# A minibinder against a Mesorhizobium deaminase-reductase domain protein

The starting design is a 75-residue minibinder that meets its target mainly through helix 2, with help from helix 1 and the loop between them. The target is a bacterial bifunctional deaminase-reductase C-terminal domain-containing protein from an unclassified Mesorhizobium. All structures and binding effects here are computed predictions, not experimental measurements.

Target sequence: MTVTLWMAVSLNGMSAREDQSEDFLSKTDWEMFLELVRACEGVIWGRVTHQLFEQSVRSHFAELPIIVVTQNSTLSTKPGSIRASSPQEAVALLTRPGSNRILLAGGSQLNAAFAREGLIDEVILAIEPVVVAKGIPMVAPNAPDLRLSLVGVEDSRSPTLRLHYRVLKS

Starting binder: SEEEKKEKEELADEMYEEVSDLLKPLDLNTKRGRIKAISALKYFLQEMKELGIDDTELYKKGEKWLKAVEEQENQ

Predicted starting complex, target first:
């Protein structure tokens, strides 16, 4: 079982502007995301990401397992979406014999929580050709460093670059 | 009961404020912003319906908001 962090970010690693706008993100990074989702056993994300993206993702993948990590016990979940209270619980809900990849897709605080627990095995980024000087980093700054080994680079869908890294376990 | 009605209105108010805050940073002059707003509004309206608060004025206001954004997207 592989937990893959996916984020679309600016060249300097911002997933949104300070005001949470994402005007610099592209159709290309969305297409890359959908391709990854199609190859995964399910998606893990936080409450805000779920509220913004569930309907759009569900329109492409009606039966996709989605795990929403939140402490909000009153959160109503729709069919195919399950609440988890921790990163470990979220991974356990998607783990089964023969499963290959689980996609972690943010937000920033949840990515940091997964990093603190040592649960991220790979990082795949869409890099948009913009520097966002003031923004929300892809991983909140209360997380440990992740040391990475390059697996691959895709530059065939210019101007958006796709990077694939494996996380080095110490 | 009057207590149940008050609890429904309080929950609807909290959820409506939450979706309003979520939509605040979205640029509705862009297609990406409108699609995200539509997705979020549909999510919250469905959630309110599942919680049995779809008979509130704030739910109806949310439906009007969704329709307005959908009409803007179709122009």
């Amino acid at each position: 079982m592989t937990v893959t962090l996916w984020m679309a970010v600016s060249l300097n690693g911002m997933s949104a502007r300070e005001d949470q706008s994402e005007d610099f993100l592209s159709k290309t990074d969305w297409e890359m995301f959908l391709e990854l989702v199609r190859a995964c056993e399910g998606v893990i994300w936080g409450r805000v990401t779920h509220q913004l993206f569930e309907q759009s993702v569900r329109s492409h993948f009606a039966e996709l397992p989605i795990i929403v990590v939140t402490q909000n016990s009153t959160l109503s979940t729709k069919p195919g979406s399950i609440r988890a209270s921790s990163p470990q619980e979220a991974v356990a809900l998607l783990t089964r014999p023969g499963s290959n990849r689980i996609l972690l897709a943010g937000g920033s605080q949840l990515n940091a929580a997964f990093a603190r627990e040592g649960l991220i095995d790979e990082v795949i980024l869409a890099i948009e050709p913009v520097v966002v000087a003031k923004g929300i980093p892809m991983v909140a700054p209360n997380a440990p460093d992740l040391r990475l080994s390059l697996v691959g680079v895709e530059d065939s869908r210019s101007p958006t670059l796709r990077l694939h890294y494996r996380v080095l376990k110490s | 009961s009057e207590e149940e009605k008050k609890e429904k209105e309080e929950l609807a108010d909290e959820m409506y404020e939450e979706v309003s805050d979520l939509l605040k940073p979205l640029d509705l002059n862009t297609k990406r912003g409108r699609i995200k707003a539509i997705s979020a509004l549909k999510y919250f309206l469905q959630e309110m319906k599942e919680l049995g608060i779809d008979d509130t004025e704030l739910y109806k206001k949310g439906e009007k908001w969704l329709k307005a954004v959908e009409e803007q997207e179709n122009q």

Binder Leu22, Ala40, Tyr43 and Phe44 gather around a target helix bearing Gln51 and Leu52, and binder Ser39 hydrogen-bonds to the backbone of that leucine. Salt bridges join binder Glu18 to target Arg47, binder Arg32 to target Asp29, and binder Lys36 to target Glu22. Each variant mutates the running best, which at first is this design.

## The edges of the interface

L51S ranks about level with the running best and is not kept. Neither leucine nor serine at this helix 2 position touches the target consistently, which probably explains why size and polarity matter little here.

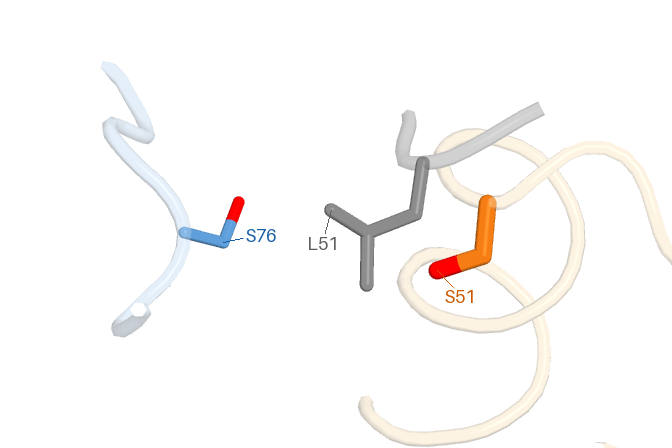
L51S near target Ser76, with the old side chain gray, the new one orange and target residues blue. Each close-up shows one of several predicted models, with close polar atoms joined by dashes; the text follows the consensus of the predictions, so the two can differ.

P25T ranks worse and is dropped. Binder Pro25 rests against target Gln20 from the connecting loop, while the threonine variant cannot be placed reliably. Proline restricts the backbone, so it may help shape the loop as well as touch the target.

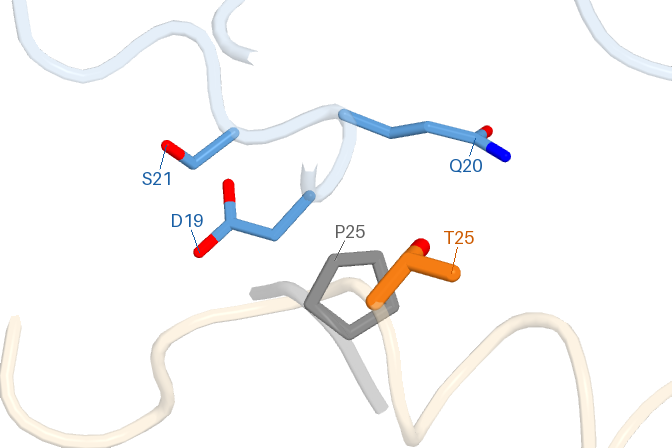
P25T with target Asp19, Gln20 and Ser21.

## The face over target Gln51 and Leu52, and its flanks

E18D/R32E/F44V/Q46R is predicted to diminish binding greatly and is discarded. It shortens the helix 1 acid that reaches target Arg47 and Gln51, and makes the partner of target Asp29 negative. Further along helix 2, it removes a ring from target Gln51 and puts a positive charge where glutamine touched target Lys78. Charge repulsion is plausible, but the complex is too uncertain to single out a cause.

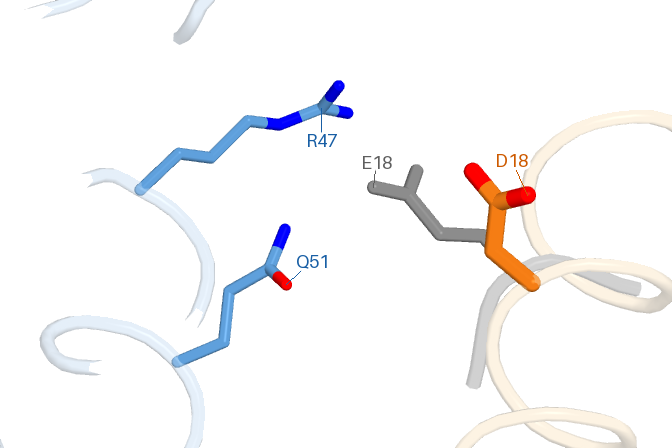
E18D with target Arg47 and Gln51, the variant overlaid on the earlier pose.

E18K/R32Q/I35T/F44L is far inferior by the score and is not retained. Binder Glu18 and Arg32 give up the charges that complement target Arg47 and Asp29. Binder Ile35, which only grazes target Ser56, becomes more polar, and binder Phe44 loses its ring. No dependable pose emerges, and the effects cannot be separated.

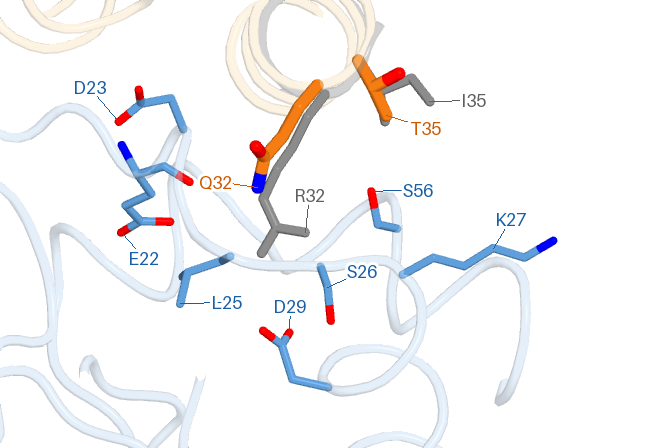
R32Q and I35T overlaid on the earlier pose, with target residues including Leu25, Asp29 and Ser56.

With L51Q the ranking is essentially unchanged, so the running best stays. Binder Gln51 forms a hydrogen bond to target Ser76 that leucine could not. A peripheral hydrogen bond may simply replace one to water, for little net gain.

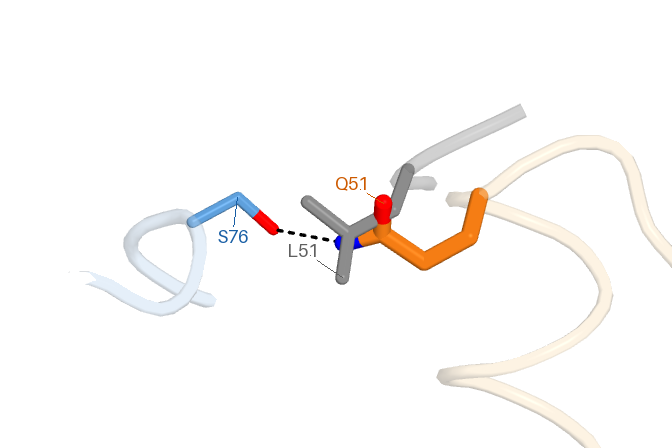
L51Q with target Ser76.

K36S ranks far worse and is rejected. Binder Lys36, in helix 2, lays its chain against target Leu52 and Phe53 while its tip pairs with target Glu22. The serine variant has no trustworthy placement. Serine is probably too short either to cover the hydrophobic residues or to reach the acid.

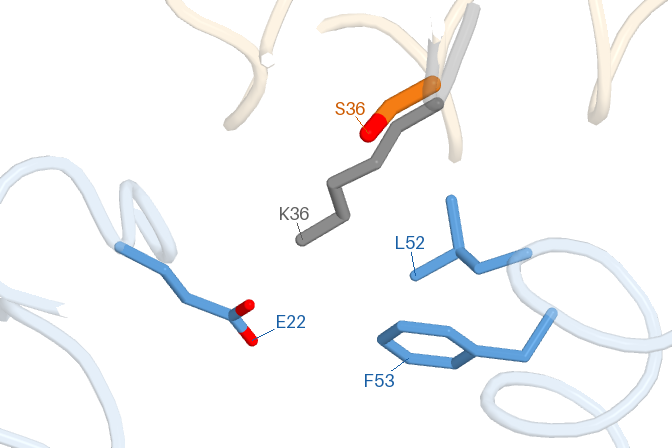
K36S overlaid on the earlier pose, with target Glu22, Leu52 and Phe53.

K42M is predicted to diminish binding and is set aside. Binder Lys42 lies along target Gln55 from the middle of helix 2, and with methionine the binding mode becomes uncertain. The side chains are similar in length, so the charged tip may suit this polar setting, though the contacts do not establish why.

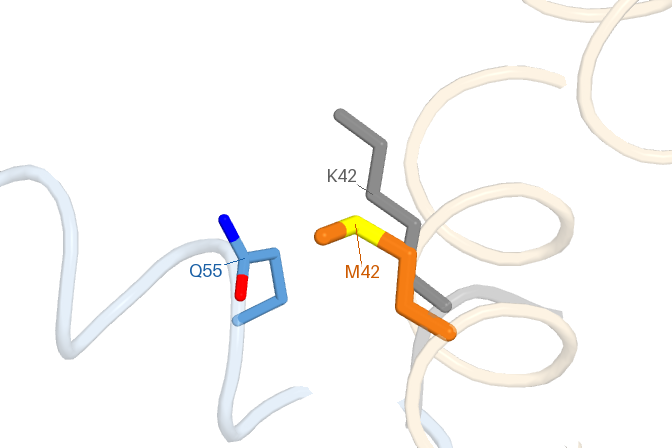
K42M with target Gln55.

E18M/L22P/R32Q/K36R ranks worse and is not adopted. The partners of target Arg47 and Asp29 become neutral, and a bulkier positive group replaces the lysine beside target Glu22. Proline displaces the leucine touching target Gln51 and Leu52, and may disturb helix 1. Without a credible pose, any of these could contribute.

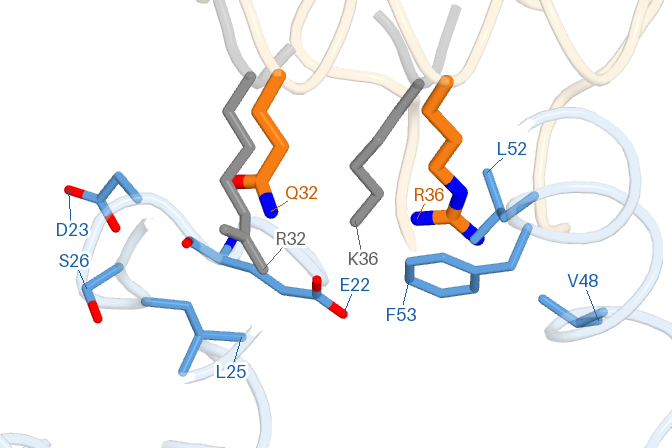
R32Q and K36R overlaid on the earlier pose, with target residues including Glu22, Leu25, Leu52 and Phe53.

F44Y is inferior by the score, so phenylalanine stays. The binder's ring sits against target Gln51, and adding a hydroxyl leaves the docking unresolved. The site may lack room or a hydrogen-bond partner for that group.

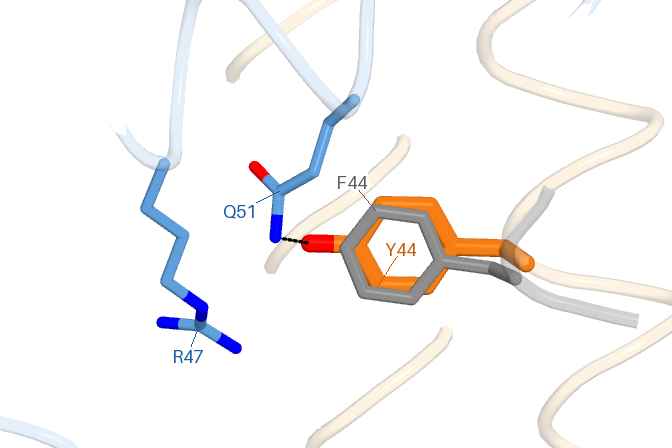
F44Y with target Arg47 and Gln51.

For E18S/A40Q/Y43T/F44S, predicted binding falls sharply, and the variant is dropped. It removes the acid facing target Arg47 and both rings around target His50 and Gln51, while enlarging the alanine against target Leu52. No reliable complex results. Stripping so much contact surface is a likely cause, but no single mutation can be blamed.

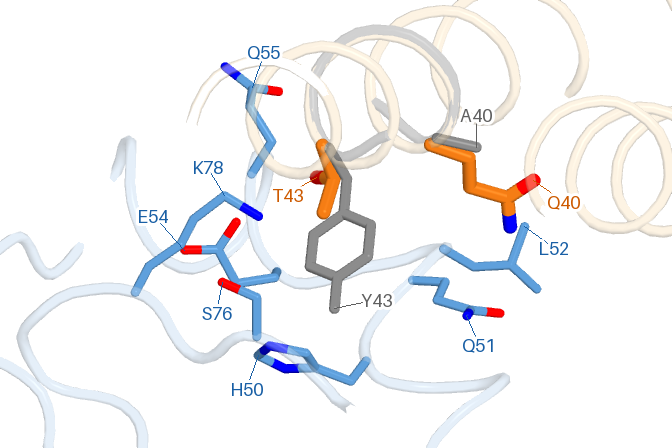
Y43T and A40Q overlaid on the earlier pose, with target residues including His50, Gln51 and Leu52.

A40S ranks worse and is not kept. Binder Ala40 presents its methyl group to target Leu52, whereas the serine variant's position is uncertain. A hydroxyl against leucine would shed water without gaining a partner, which suggests a preference for a nonpolar side chain.

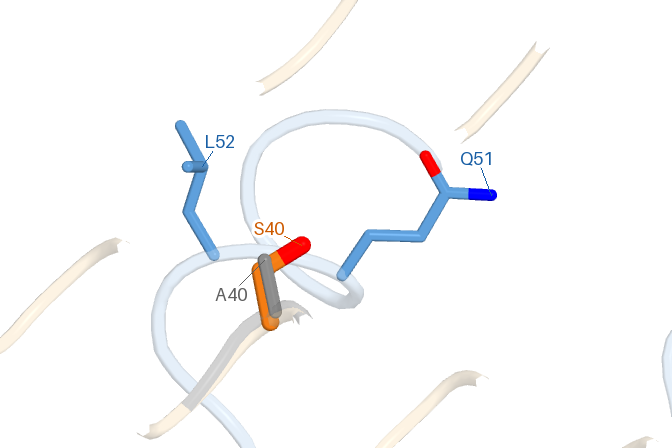
A40S with target Gln51 and Leu52.

## The start of helix 2 and the connecting loop

K31F is predicted to boost binding greatly and becomes the running best. Binder Lys31, at the start of helix 2, has no lasting contact with the target, but phenylalanine settles against target Lys27 and Trp30. The ring probably buries nonpolar surface on the tryptophan and the lysine's hydrocarbon chain, extending the interface. Elsewhere, binder Lys36 adds close contact with target Glu22, and binder Gln46 hydrogen-bonds to target Gln55.

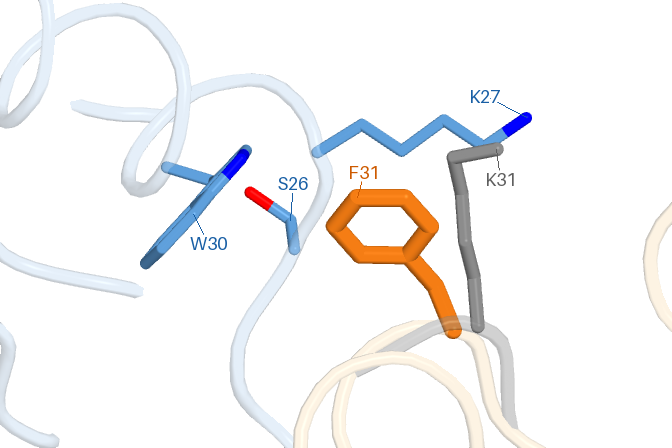
K31F with target Ser26, Lys27 and Trp30, the old binder overlaid on the new pose.

P25S/F31K/Q46E/I53A ranks far worse, and the running best is retained. The variant removes the ring from target Trp30, replaces the proline beside target Gln20, and acidifies the partner of target Gln55. Binder Ile53, in a loop, has no regular contact to lose. Reverting position 31 probably contributes, given the K31F result, but the unsettled pose leaves each mutation's share unknown.

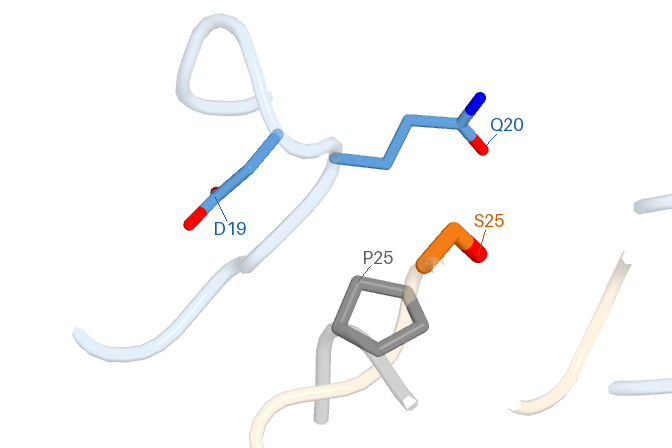
P25S with target Asp19 and Gln20.

K36Q ranks better and is carried forward. Binder Gln36 still lies against target Leu52 and Phe53, and meets target Glu22 with a hydrogen bond in place of the salt bridge. Together with K36S, this suggests that reach and a polar tip matter more than charge. Binder Arg32 gains contact with target Phe53, and binder Ser39 bonds to the backbone of target Glu54. The gain comes despite binder Asp27 moving near the like-charged target Asp23.

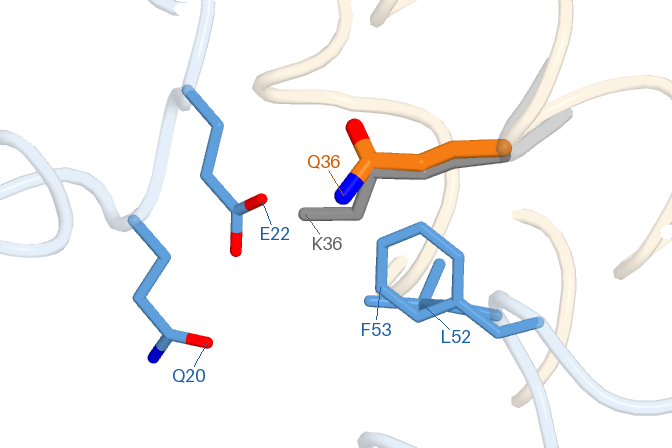
K36Q with target Gln20, Glu22, Leu52 and Phe53.

K5R/L23I/T30S/I35L is superior by the score and becomes the running best. Positions 5 and 23 in helix 1 make no consistent target contact before or after, and loop Ser30 touches target Asp23 as threonine did. Binder Ile35 had been touching target Trp30, with a backbone hydrogen bond involving target Ser56. Leucine lacks that bond but nestles among target Trp30, Phe53 and Ser56. Its shape may fit these aromatics better, though no variant isolates it.

Binder Asp27 also comes to touch target Asp23. The contact of binder Pro25 with target Gln20 disappears, as does the bond from binder Ser39 to target Glu54, so neither appears essential.

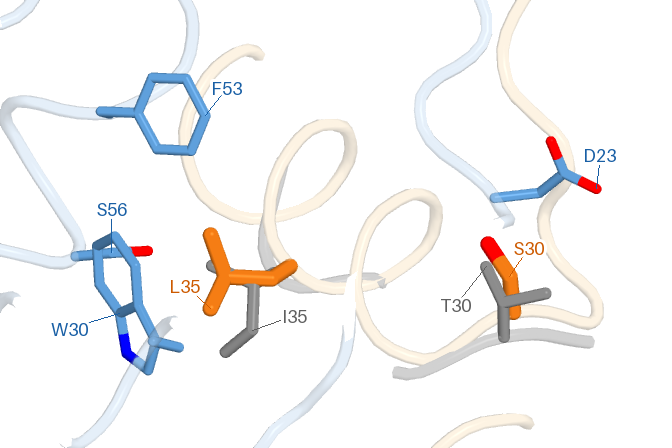
I35L and T30S with target Asp23, Trp30, Phe53 and Ser56.

## Contacts along both helices

S39K is far inferior by the score and is rejected. From helix 2, binder Ser39 hydrogen-bonds to the backbone of target Leu52, Gln55 and Ser56 and touches target Phe53. The lysine variant cannot be docked with confidence. A long, charged side chain probably cannot fit where a small hydroxyl approaches the main chain so closely.

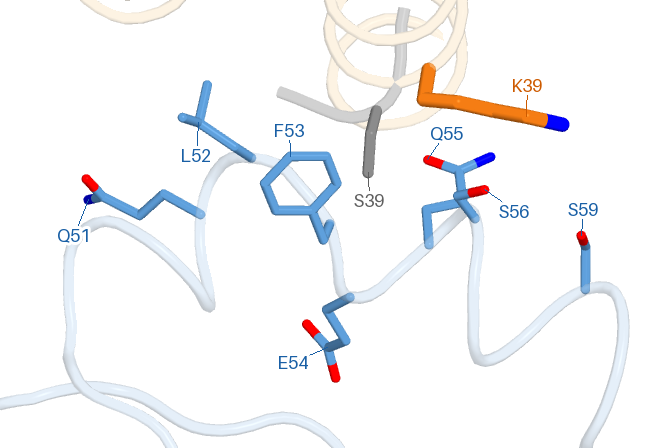
S39K with target residues including Leu52, Phe53, Gln55 and Ser56.

E18Y leaves predicted binding about the same and is not adopted. Tyrosine gives up the salt bridge to target Arg47, but keeps a hydrogen bond to target Gln51 and leans against it, while binder Leu22 loses touch with that glutamine. These changes may offset one another. The salt bridge thus seems replaceable, which cautions against blaming position 18 for the earlier combined losses.

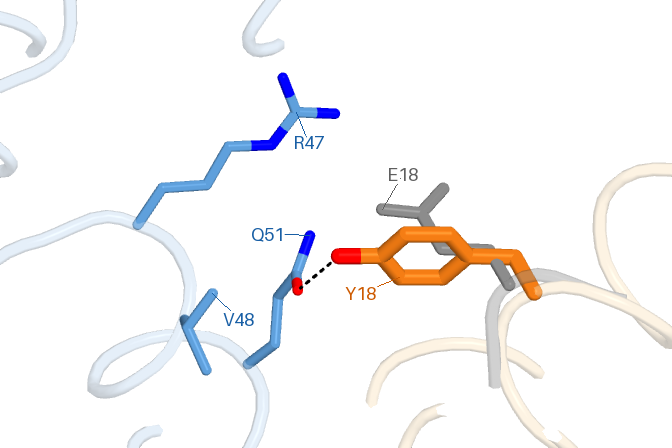
E18Y with target Arg47, Val48 and Gln51.

L26F/R32K/L35K/E50I is predicted to diminish binding severely and is discarded. Binder Arg32 by now pairs with target Glu22 and Asp29 and touches target Leu25 and Phe53, a network lysine may not reproduce. L35K puts a charge against target Trp30 and Phe53. L26F enlarges a loop residue that just brushes target Leu52, and E50I removes an acid beside target Lys78. The pose is unreliable, so these remain candidate explanations.

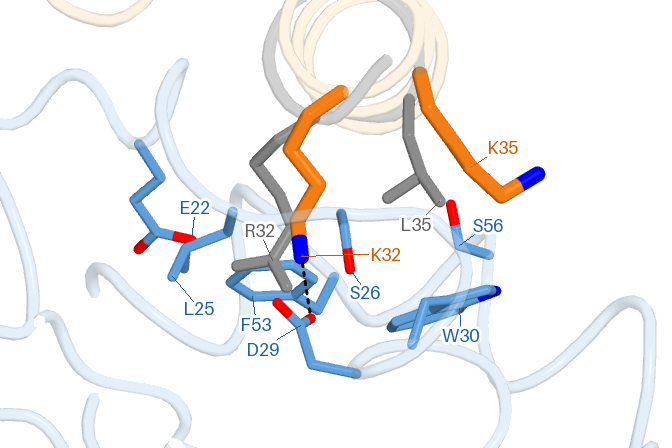
R32K and L35K with target residues including Glu22, Asp29, Trp30 and Phe53.

## What the target favors

The best design overall carries K5R/L23I/T30S/K31F/I35L/K36Q. It ranks far better than the start, and its interface is predicted with confidence.

Final binder: SEEERKEKEELADEMYEEVSDLIKPLDLNSFRGRLQAISALKYFLQEMKELGIDDTELYKKGEKWLKAVEEQENQ

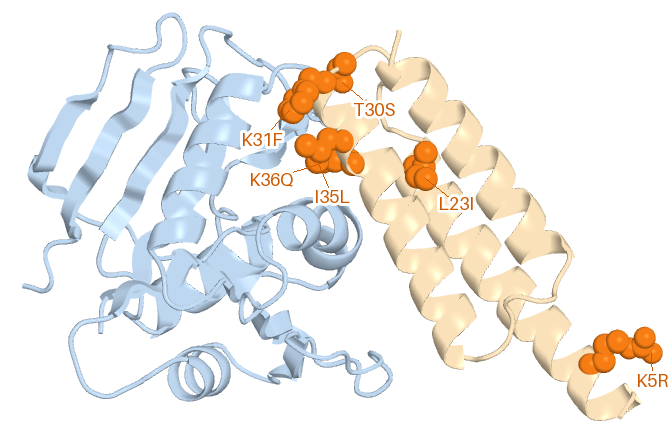
The final complex, with the target pale blue, the binder pale orange and side chains that differ from the start as orange spheres.

The predictions favor a binder whose helix 2 covers target Trp30, Leu52 and Phe53. The clearest gain comes from an aromatic ring at binder position 31, against target Lys27 and Trp30. Leucine at 35 sits well beside it, although its evidence comes from a combined variant. Position 36 favors glutamine, long enough to cover target Leu52 and Phe53 and polar enough to bond to target Glu22.

Further along the binder, the predictions favor a small hydroxyl at 39 for the target backbone, alanine at 40, lysine at 42 and phenylalanine at 44. Binder Leu22 and Tyr43 flank target Gln51, binder Arg32 serves target Glu22 and Asp29, and binder Glu47 pairs with target Lys78, though none of these is tested alone. Binder position 18 accepts glutamate or tyrosine, both of which bond to target Gln51, and binder position 51 is indifferent to the substitutions tried.

The predictions argue against a very short side chain at binder position 36, a long charged one at 39, added hydroxyls at 40 or 44, methionine at 42 and threonine in place of Pro25. They also disfavor every variant that alters Arg32 together with other contact residues.